A nanobody against the FAD assembly factor SdhE

The target is SdhE from Aeromonadales: MQDIEWGKIKWQSRRGMRELDLMLLPFVEHDLPNMDEAAVDAYIDLLKATDLELFRWLHGSAEPDSKSRKDMIATIIKCHEGRKGREGV

The starting binder is a nanobody: QVQLVESGGGLVQAGGSLRLSCAASGFTISTNQVGWYRQAPGKEREFVAAIDGREGDTYYADSVKGRFTISRDNAKNTVYLQMNSLKPEDTAVYYCAVRIYEEGSNPDEPLYWGQGTQVTVSS

The two are predicted to dock like this:
């Protein structure tokens, strides 16, 4: 297995949209390190997508055409919702 | 328009230090991501370090973490790379590049690049 370049992954998770940063940066910092190498590889592949694609996928207005990307999107959403705890009013 | 001018490269012995500078014009470094990249002969250009514009968050490739420090001076619109404990494998042309946050941008493809500055580390 190749060494995981965490510094690069964190760097690639910083996007041009605040909405993406709010979901991706906590995920890479706190959730992804607890997952296996297959999840890390899927996340790295997901980061090759554009900001607009990621935004649409993470907000449910479109789906990726690969199962790997669909599963990773679902994982990110689940982790985000779990961490957020659905803040009360 | 957007310009990035690197300086501070040179020849240094292993274990030595160099400080690279990237003077920016045409954009504000405090609201954009500026990074350092390097390309050794026969290798692909690789990420070295970046500083995020708003809060000054820093990112490092694992191969340089602990040895290199990225910083900035917003008043001078200049980004720095302090390189300590240099090794022969750090020998490369070092490029400064900026990603101006735009919808659709990809962090692997910064929009504007400097000319590069040579760093050579002798053993």
């Amino acid at each position: 297995m190749q060494d995981i370049e965490w510094g690069k992954i964190k760097w690639q998770s910083r996007r041009g949209m605040r909405e993406l940063d709010l979901m991706l940066l906590p995920f890479v910092e706190h959730d992804l390190p607890n997952m296996d190498e297959a999840a890390v590889d899927a996340y790295i592949d997901l980061l090759k997508a554009t900001d607009l694609e990621l935004f649409r996928w993470l907000h449910g207005s479109a789906e990726p055409d690969s199962k790997s990307r669909k599963d990773m999107i679902a994982t990110i959403i689940k982790c985000h919702e779990g961490r957020k705890g659905r803040e009360g009013v | 328009q957007v310009q990035l001018v690197e300086s501070g490269g040179g020849l240094v012995q292993a274990g030595g230090s160099l400080r690279l500078s990237c003077a920016a014009s045409g954009f504000t470094i405090s609201t954009n991501q500026v990074g350092w990249y390097r390309q050794a002969p026969g290798k692909e250009r690789e990420f070295v370090a970046a500083i995020d514009g708003r809060e000054g968050d820093t990112y490092y490739a694992d191969s340089v973490k602990g040895r290199f420090t990225i910083s900035r001076d917003n008043a001078k619109n200049t980004v720095y790379l302090q390189m300590n404990s240099l090794k022969p494998e750090d020998t490369a042309v070092y490029y400064c590049a900026v990603r101006i946050y735009e919808e659709g941008s990809n962090p692997d493809e910064p929009l504007y690049w400097g000319q590069g500055t040579q760093v050579t580390v002798s053993s």

The site combines helical target residues, including K8, K10, W11 and Q12, with a loop bearing R14, R15 and G16. At the outset, binder Q33, Y37, F47, Y59 and P107 gather around target W11, while binder D52, R99 and Y101 meet the loop. Nanobody numbering is sequential along the chain. All structures and effects on binding are computed, not measured. Each variant is made from, and compared with, the best design so far, the incumbent.

The prediction for A50S is that binding is sharply down. Binder A50, in CDR2, grazes target W11, and with serine there the model finds no reliable pose. A hydroxyl may be costly to bury beside the indole ring, where a methyl group needs no hydrogen-bond partner.

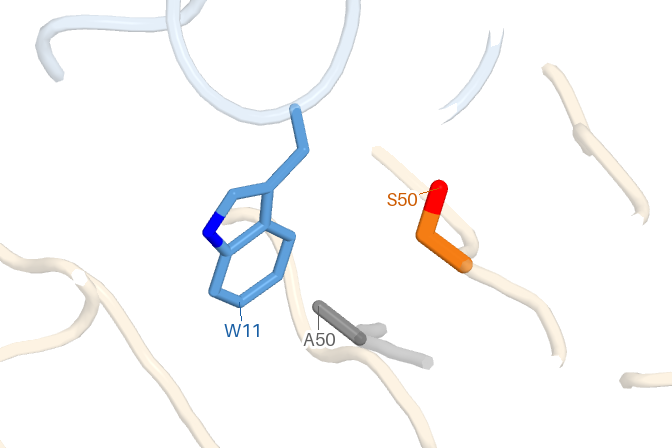
A50S beside target W11, with the old side chain in gray, the new one in orange and target residues in blue. Only one of the repeated predictions is pictured each time, with dashes for its possible hydrogen bonds; a bond that most other predictions lack is treated as absent in the text.

For Q33M, the computed verdict is an equivalent binder. This CDR1 position trades a hydrogen bond to target W11 for packing against W11 and R14, while binder Y37 switches from packing on W11 to hydrogen bonding with it. Contacts with target E5 and R15 thin out. Gains and losses seem to cancel, and the starting design remains the incumbent.

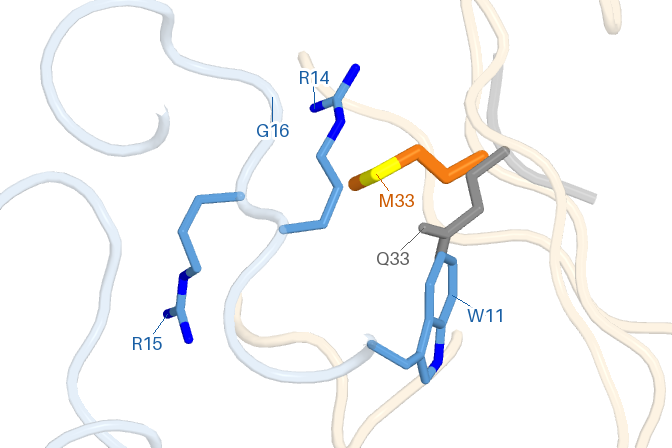
Q33M with target W11, R14, R15 and G16.

Think of Y59E as a large downgrade to predicted binding. The CDR2 tyrosine lies against target K10 and W11, and the glutamate variant cannot be placed with confidence. Although an acid might seem suited to a nearby lysine, the position probably needs the broad face of a ring.

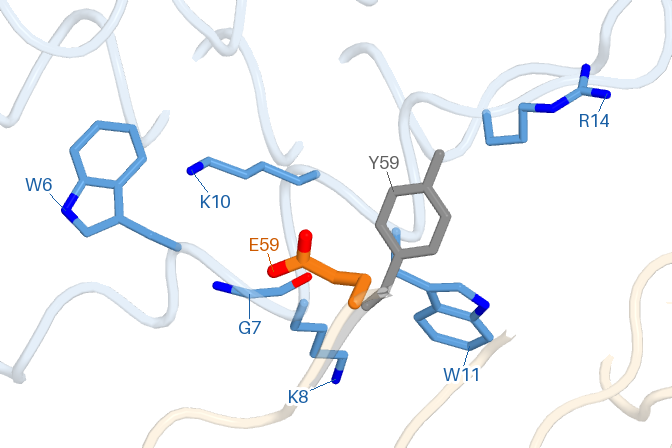
Y59E, laid onto the earlier design's pose, with target W6, G7, K8, K10, W11 and R14.

With Q33N/E55D/L111D, modelled binding improves. In CDR2, binder E55 had no steady contact, whereas D55 forms a salt bridge with target R14. Binder D57 adds another, and Y59 a hydrogen bond to the same arginine. N33 only brushes target W11, and position 111 in CDR3 makes no lasting contact before or after. Surrounding the guanidinium with carboxylates is a plausible source of the gain, though no substitution is isolated. All three pass into the new incumbent.

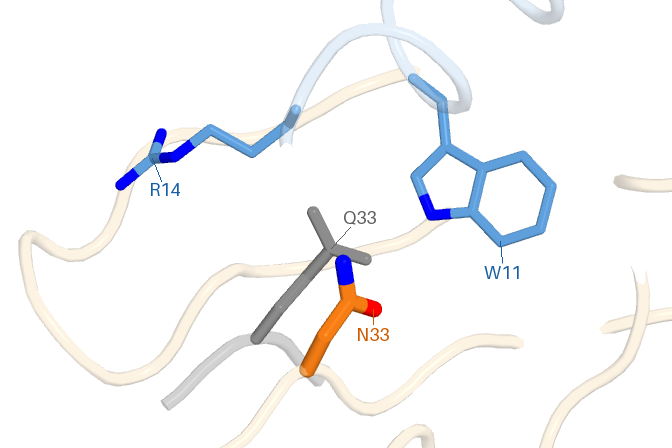
Q33N with target W11 and R14.

The binder carrying N33D/A50L/N106T is predicted to underperform the incumbent badly, and its pose is uncertain. Binder N33 and A50 both adjoined target W11, and N106 in CDR3 lightly touched target K48. A charge and a bulkier side chain next to the indole could each be disruptive, but their effects cannot be separated from that of the threonine.

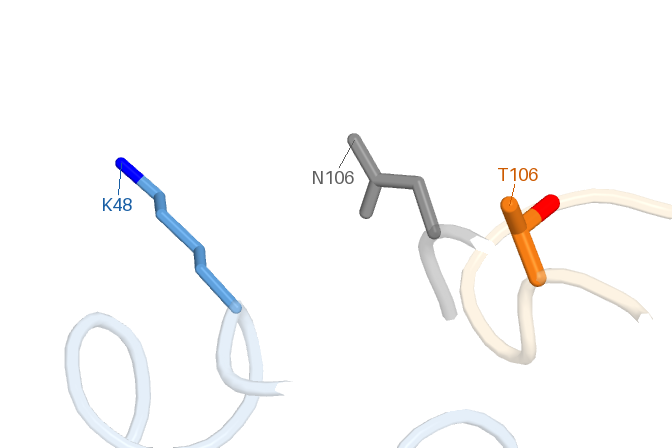
N106T with target K48.

The call for D55E/Y101T/P107L is that predicted binding is down. Binder E55 gives up the salt bridge to target R14 and merely grazes R18. In CDR3, T101 loses the tyrosine's packing on target R15 and G16, and L107 skims R14 and R15 where proline sat firmly on R15. Binder R54 also loses a hydrogen bond to the R15 backbone. Together these changes appear to loosen the hold on the arginine loop.

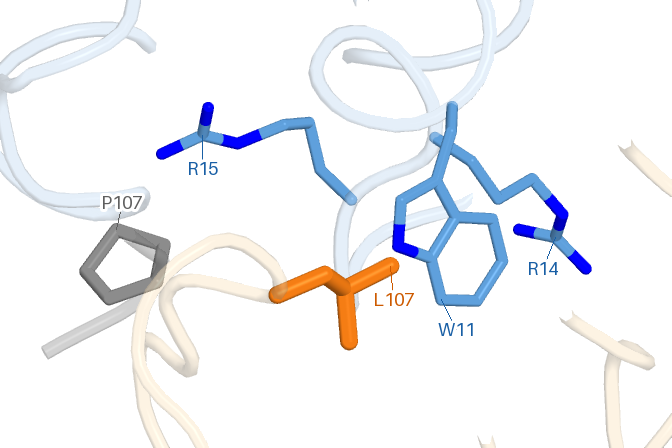
P107L with target W11, R14 and R15, the old binder laid onto the new pose.

For P110L, the model's verdict is a severely impaired binder, with no trustworthy pose. Binder P110 has no steady contact with the target, so contacts do not explain the result. Proline restricts the backbone and may help to shape CDR3.

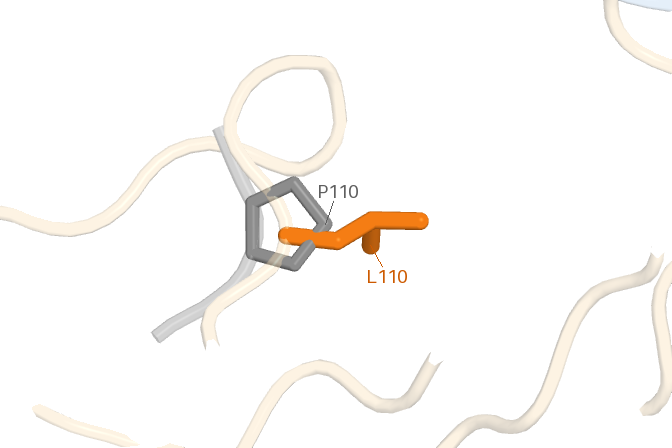
P110L, with no target residue close enough to be drawn.

R99N amounts to a downgrade in computed binding. The CDR3 arginine donates a hydrogen bond to the backbone of target R14, whereas asparagine only just reaches target W11. The hydrogen bonds from framework D62 to the backbone of target W6 and G7 disappear as well. The shorter side chain presumably cannot span the distance to the loop.

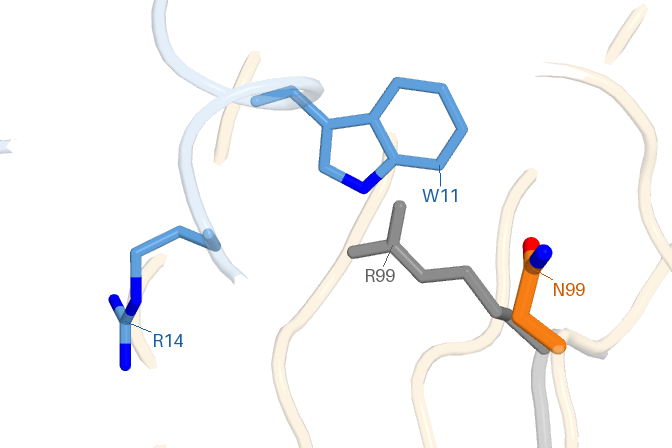
R99N with target W11 and R14.

Under R54G/D57N/Y59F, predicted binding worsens. Binder R54, despite lying near the like charge of target R14, had formed a salt bridge with target D21 and a hydrogen bond to the R15 backbone; glycine makes neither. N57 loses the salt bridge to R14, and the one from binder D55 goes too. F59 still packs on target K10, W11 and R14 but lacks the hydroxyl that bonded to R14. The ring's packing apparently cannot make up for the lost polar network.

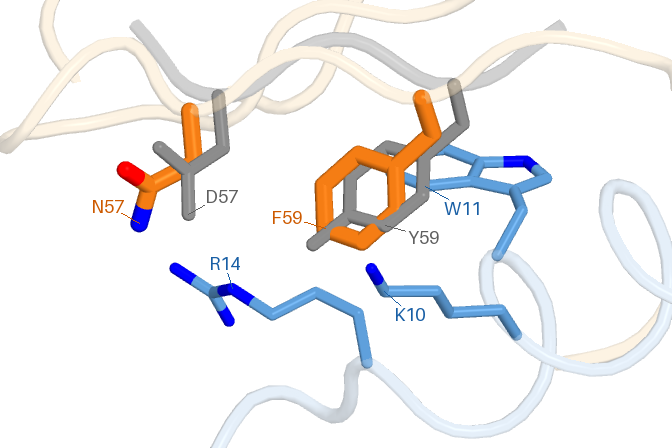
Y59F and D57N with target K10, W11 and R14.

The D52E/R54T/Y59H variant falls far behind the incumbent in modelled binding and yields no dependable pose. All three CDR2 positions adjoined target R14, with D52 both packing against it and pairing with its charge. A longer acid, the loss of the bridge to target D21 and a smaller ring against target W11 might each contribute.

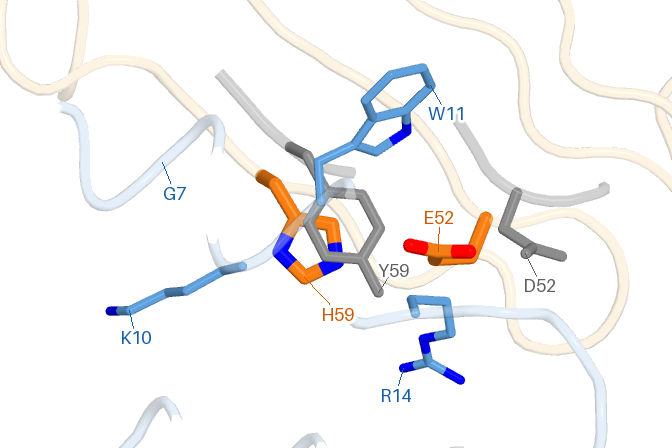
Y59H and D52E with target G7, K10, W11 and R14.

The prediction for N33A is that binding is up. Where asparagine scarcely met target W11, alanine packs against it. Binder P107 regains its packing on target Q12, although Y37 loses its own on W11. A small nonpolar group probably lets the indole settle without burying an unpaired amide. The substitution is carried forward in the new incumbent.

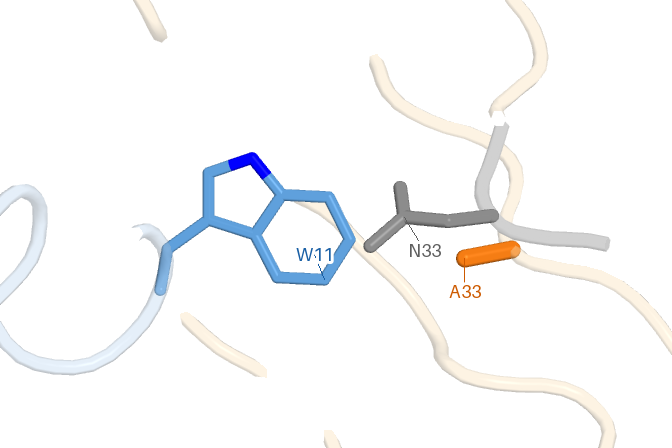
N33A with target W11.

For R54M/D55Y/Y59V, the computed verdict is a greatly impaired binder, for which the model settles on no clear pose. The variant removes the binder's charged partners at 54 and 55 for target D21 and R14, and the ring that covered target K10, W11 and R14. Largely hydrophobic replacements seem a poor match for this charged patch.

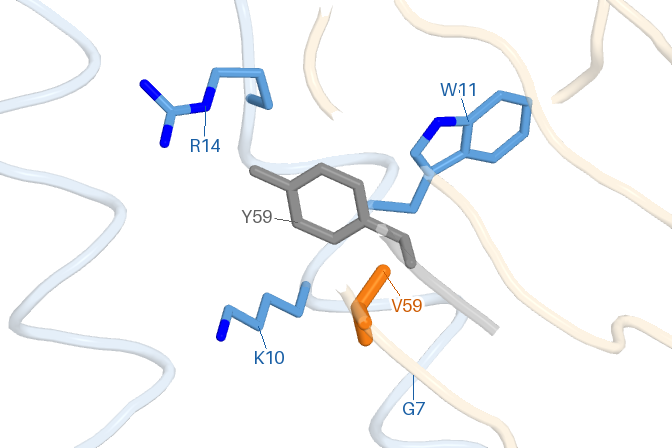
Y59V with target G7, K10, W11 and R14.

Think of I29F/P110L/D111L as a downgrade to predicted binding. Neither position 29 in CDR1 nor the two CDR3 positions engage the target steadily, before or after, so the contacts offer no explanation. The result agrees with the earlier cost of replacing P110, although this loss is smaller.

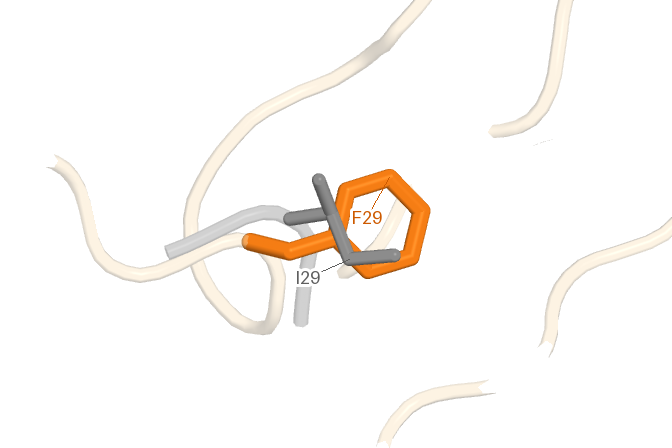
I29F, with no target residue close enough to be drawn.

With I29F/I100L/S105G, modelled binding improves. Binder F29 and L100 make no steady contact, like the isoleucines before them, and G105 brushes target R15 where serine had no stable partner. Elsewhere in CDR3, G104 gains a backbone-to-backbone hydrogen bond with target D51, and D108 a salt bridge with target K8. Glycine may let the loop adopt a better-fitting shape, but the credit belongs to the set, which makes the new incumbent.

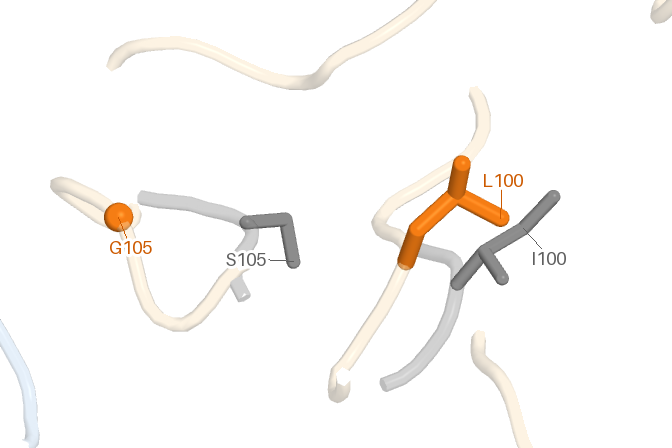
S105G and I100L, with no target residue close enough to be drawn.

The binder carrying R99E is expected to underperform the incumbent by a wide margin. Binder R99 now packs on target W11 as well as bonding to the R14 backbone, while glutamate hardly touches W11. The new links to target D51 and K8 both vanish. Charge reversal might have relieved repulsion from target R15, but the arginine's reach and hydrogen-bond donors appear to matter more.

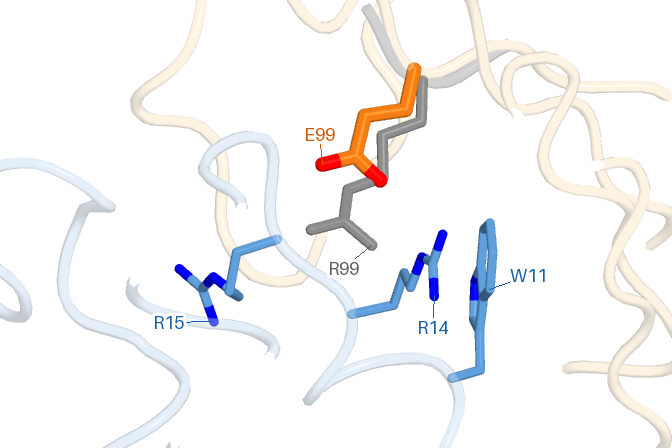
R99E with target W11, R14 and R15.

The call for R99S is that predicted binding is steeply down. Serine has no steady contact with the target, binder G104 loses its bond to target D51, and binder N106 leaves target K48. Since a small neutral residue also fares poorly, the likely common cause at position 99 is the missing arginine, which may help to seat the rest of CDR3.

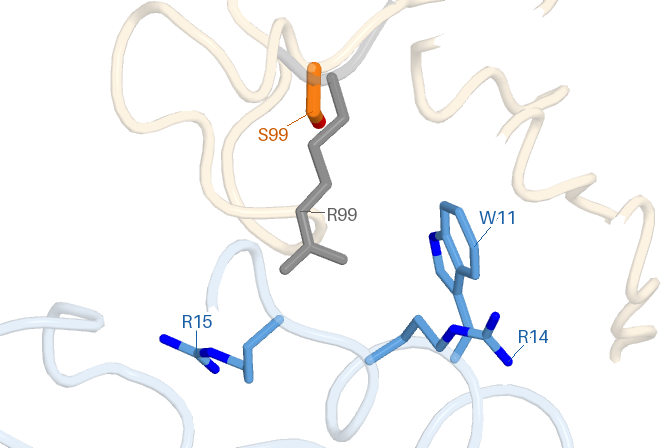
R99S with target W11, R14 and R15.

For A33V/Y101I/N106G, the model's verdict is a much weaker binder. V33 still packs on target W11, but I101 loses the tyrosine's contact with target R15 and G16, and G106 exchanges packing on target K48 for a glancing touch on R15. The salt bridges from binder D55 and D57 to target R14 are also lost. Once again a β-branched residue at 101 does not reproduce the ring's contacts, though its share of the loss is unknown.

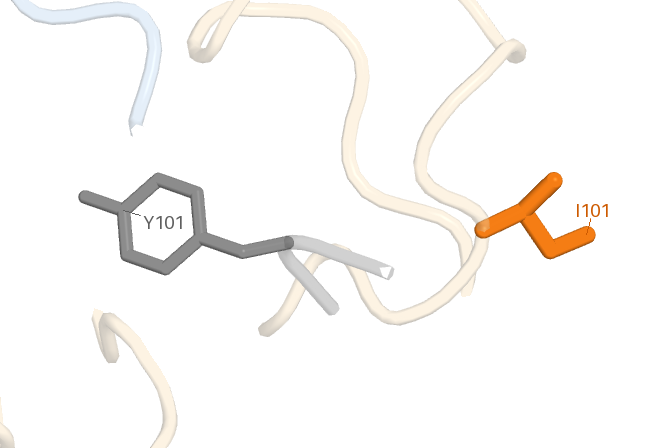
Y101I, the old binder laid onto the new pose, with no target residue close enough to be drawn.

D55S/R99Y/N106L is a large downgrade to computed binding. Binder Y99 keeps the packing on target W11, and L106 that on K48. However, S55 and binder D57 no longer pair with target R14, and the hydrogen bonds from positions 99 and 54 to the loop's backbone are gone. Preserved packing seems insufficient without these polar anchors.

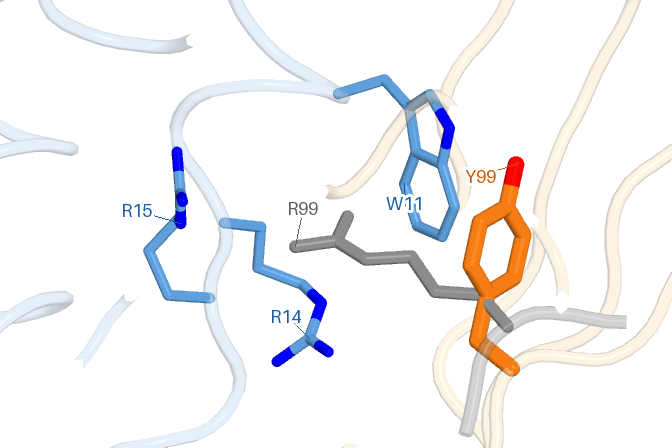
R99Y with target W11, R14 and R15.

The best design overall carries I29F/Q33A/E55D/I100L/S105G/L111D. It is predicted to bind far better than the starting nanobody, through a confidently modelled interface: QVQLVESGGGLVQAGGSLRLSCAASGFTFSTNAVGWYRQAPGKEREFVAAIDGRDGDTYYADSVKGRFTISRDNAKNTVYLQMNSLKPEDTAVYYCAVRLYEEGGNPDEPDYWGQGTQVTVSS

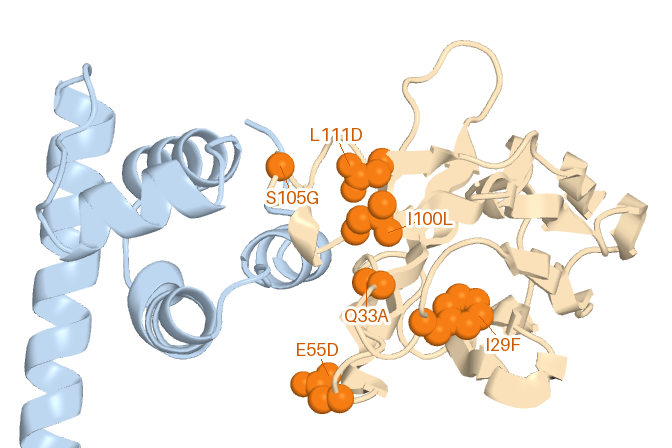
The whole final complex, with the target in pale blue, the binder in pale orange and side chains that differ from the start as orange spheres.

The predictions favor a binder that encloses target W11 and surrounds target R14. For W11, they favor small nonpolar residues at binder 33 and 50, aromatic residues at 37 and 47, and tyrosine at 59, whose hydroxyl also reaches R14. For R14, they favor aspartates at 52, 55 and 57. Arginines at 54 and 99 are favored despite the nearby positive charges, probably because they bond to the loop's backbone, with R54 also reaching target D21.

In CDR3, the preferred arrangement keeps Y101 and P107 against target R15, G104 bonded to target D51 with glycine next to it at 105, D108 paired with target K8, and proline at 110. The predictions argue against serine at 50, glutamate at 59, replacing R99 or P110, and combinations that remove the ring at 101 or dismantle the polar network around target R14.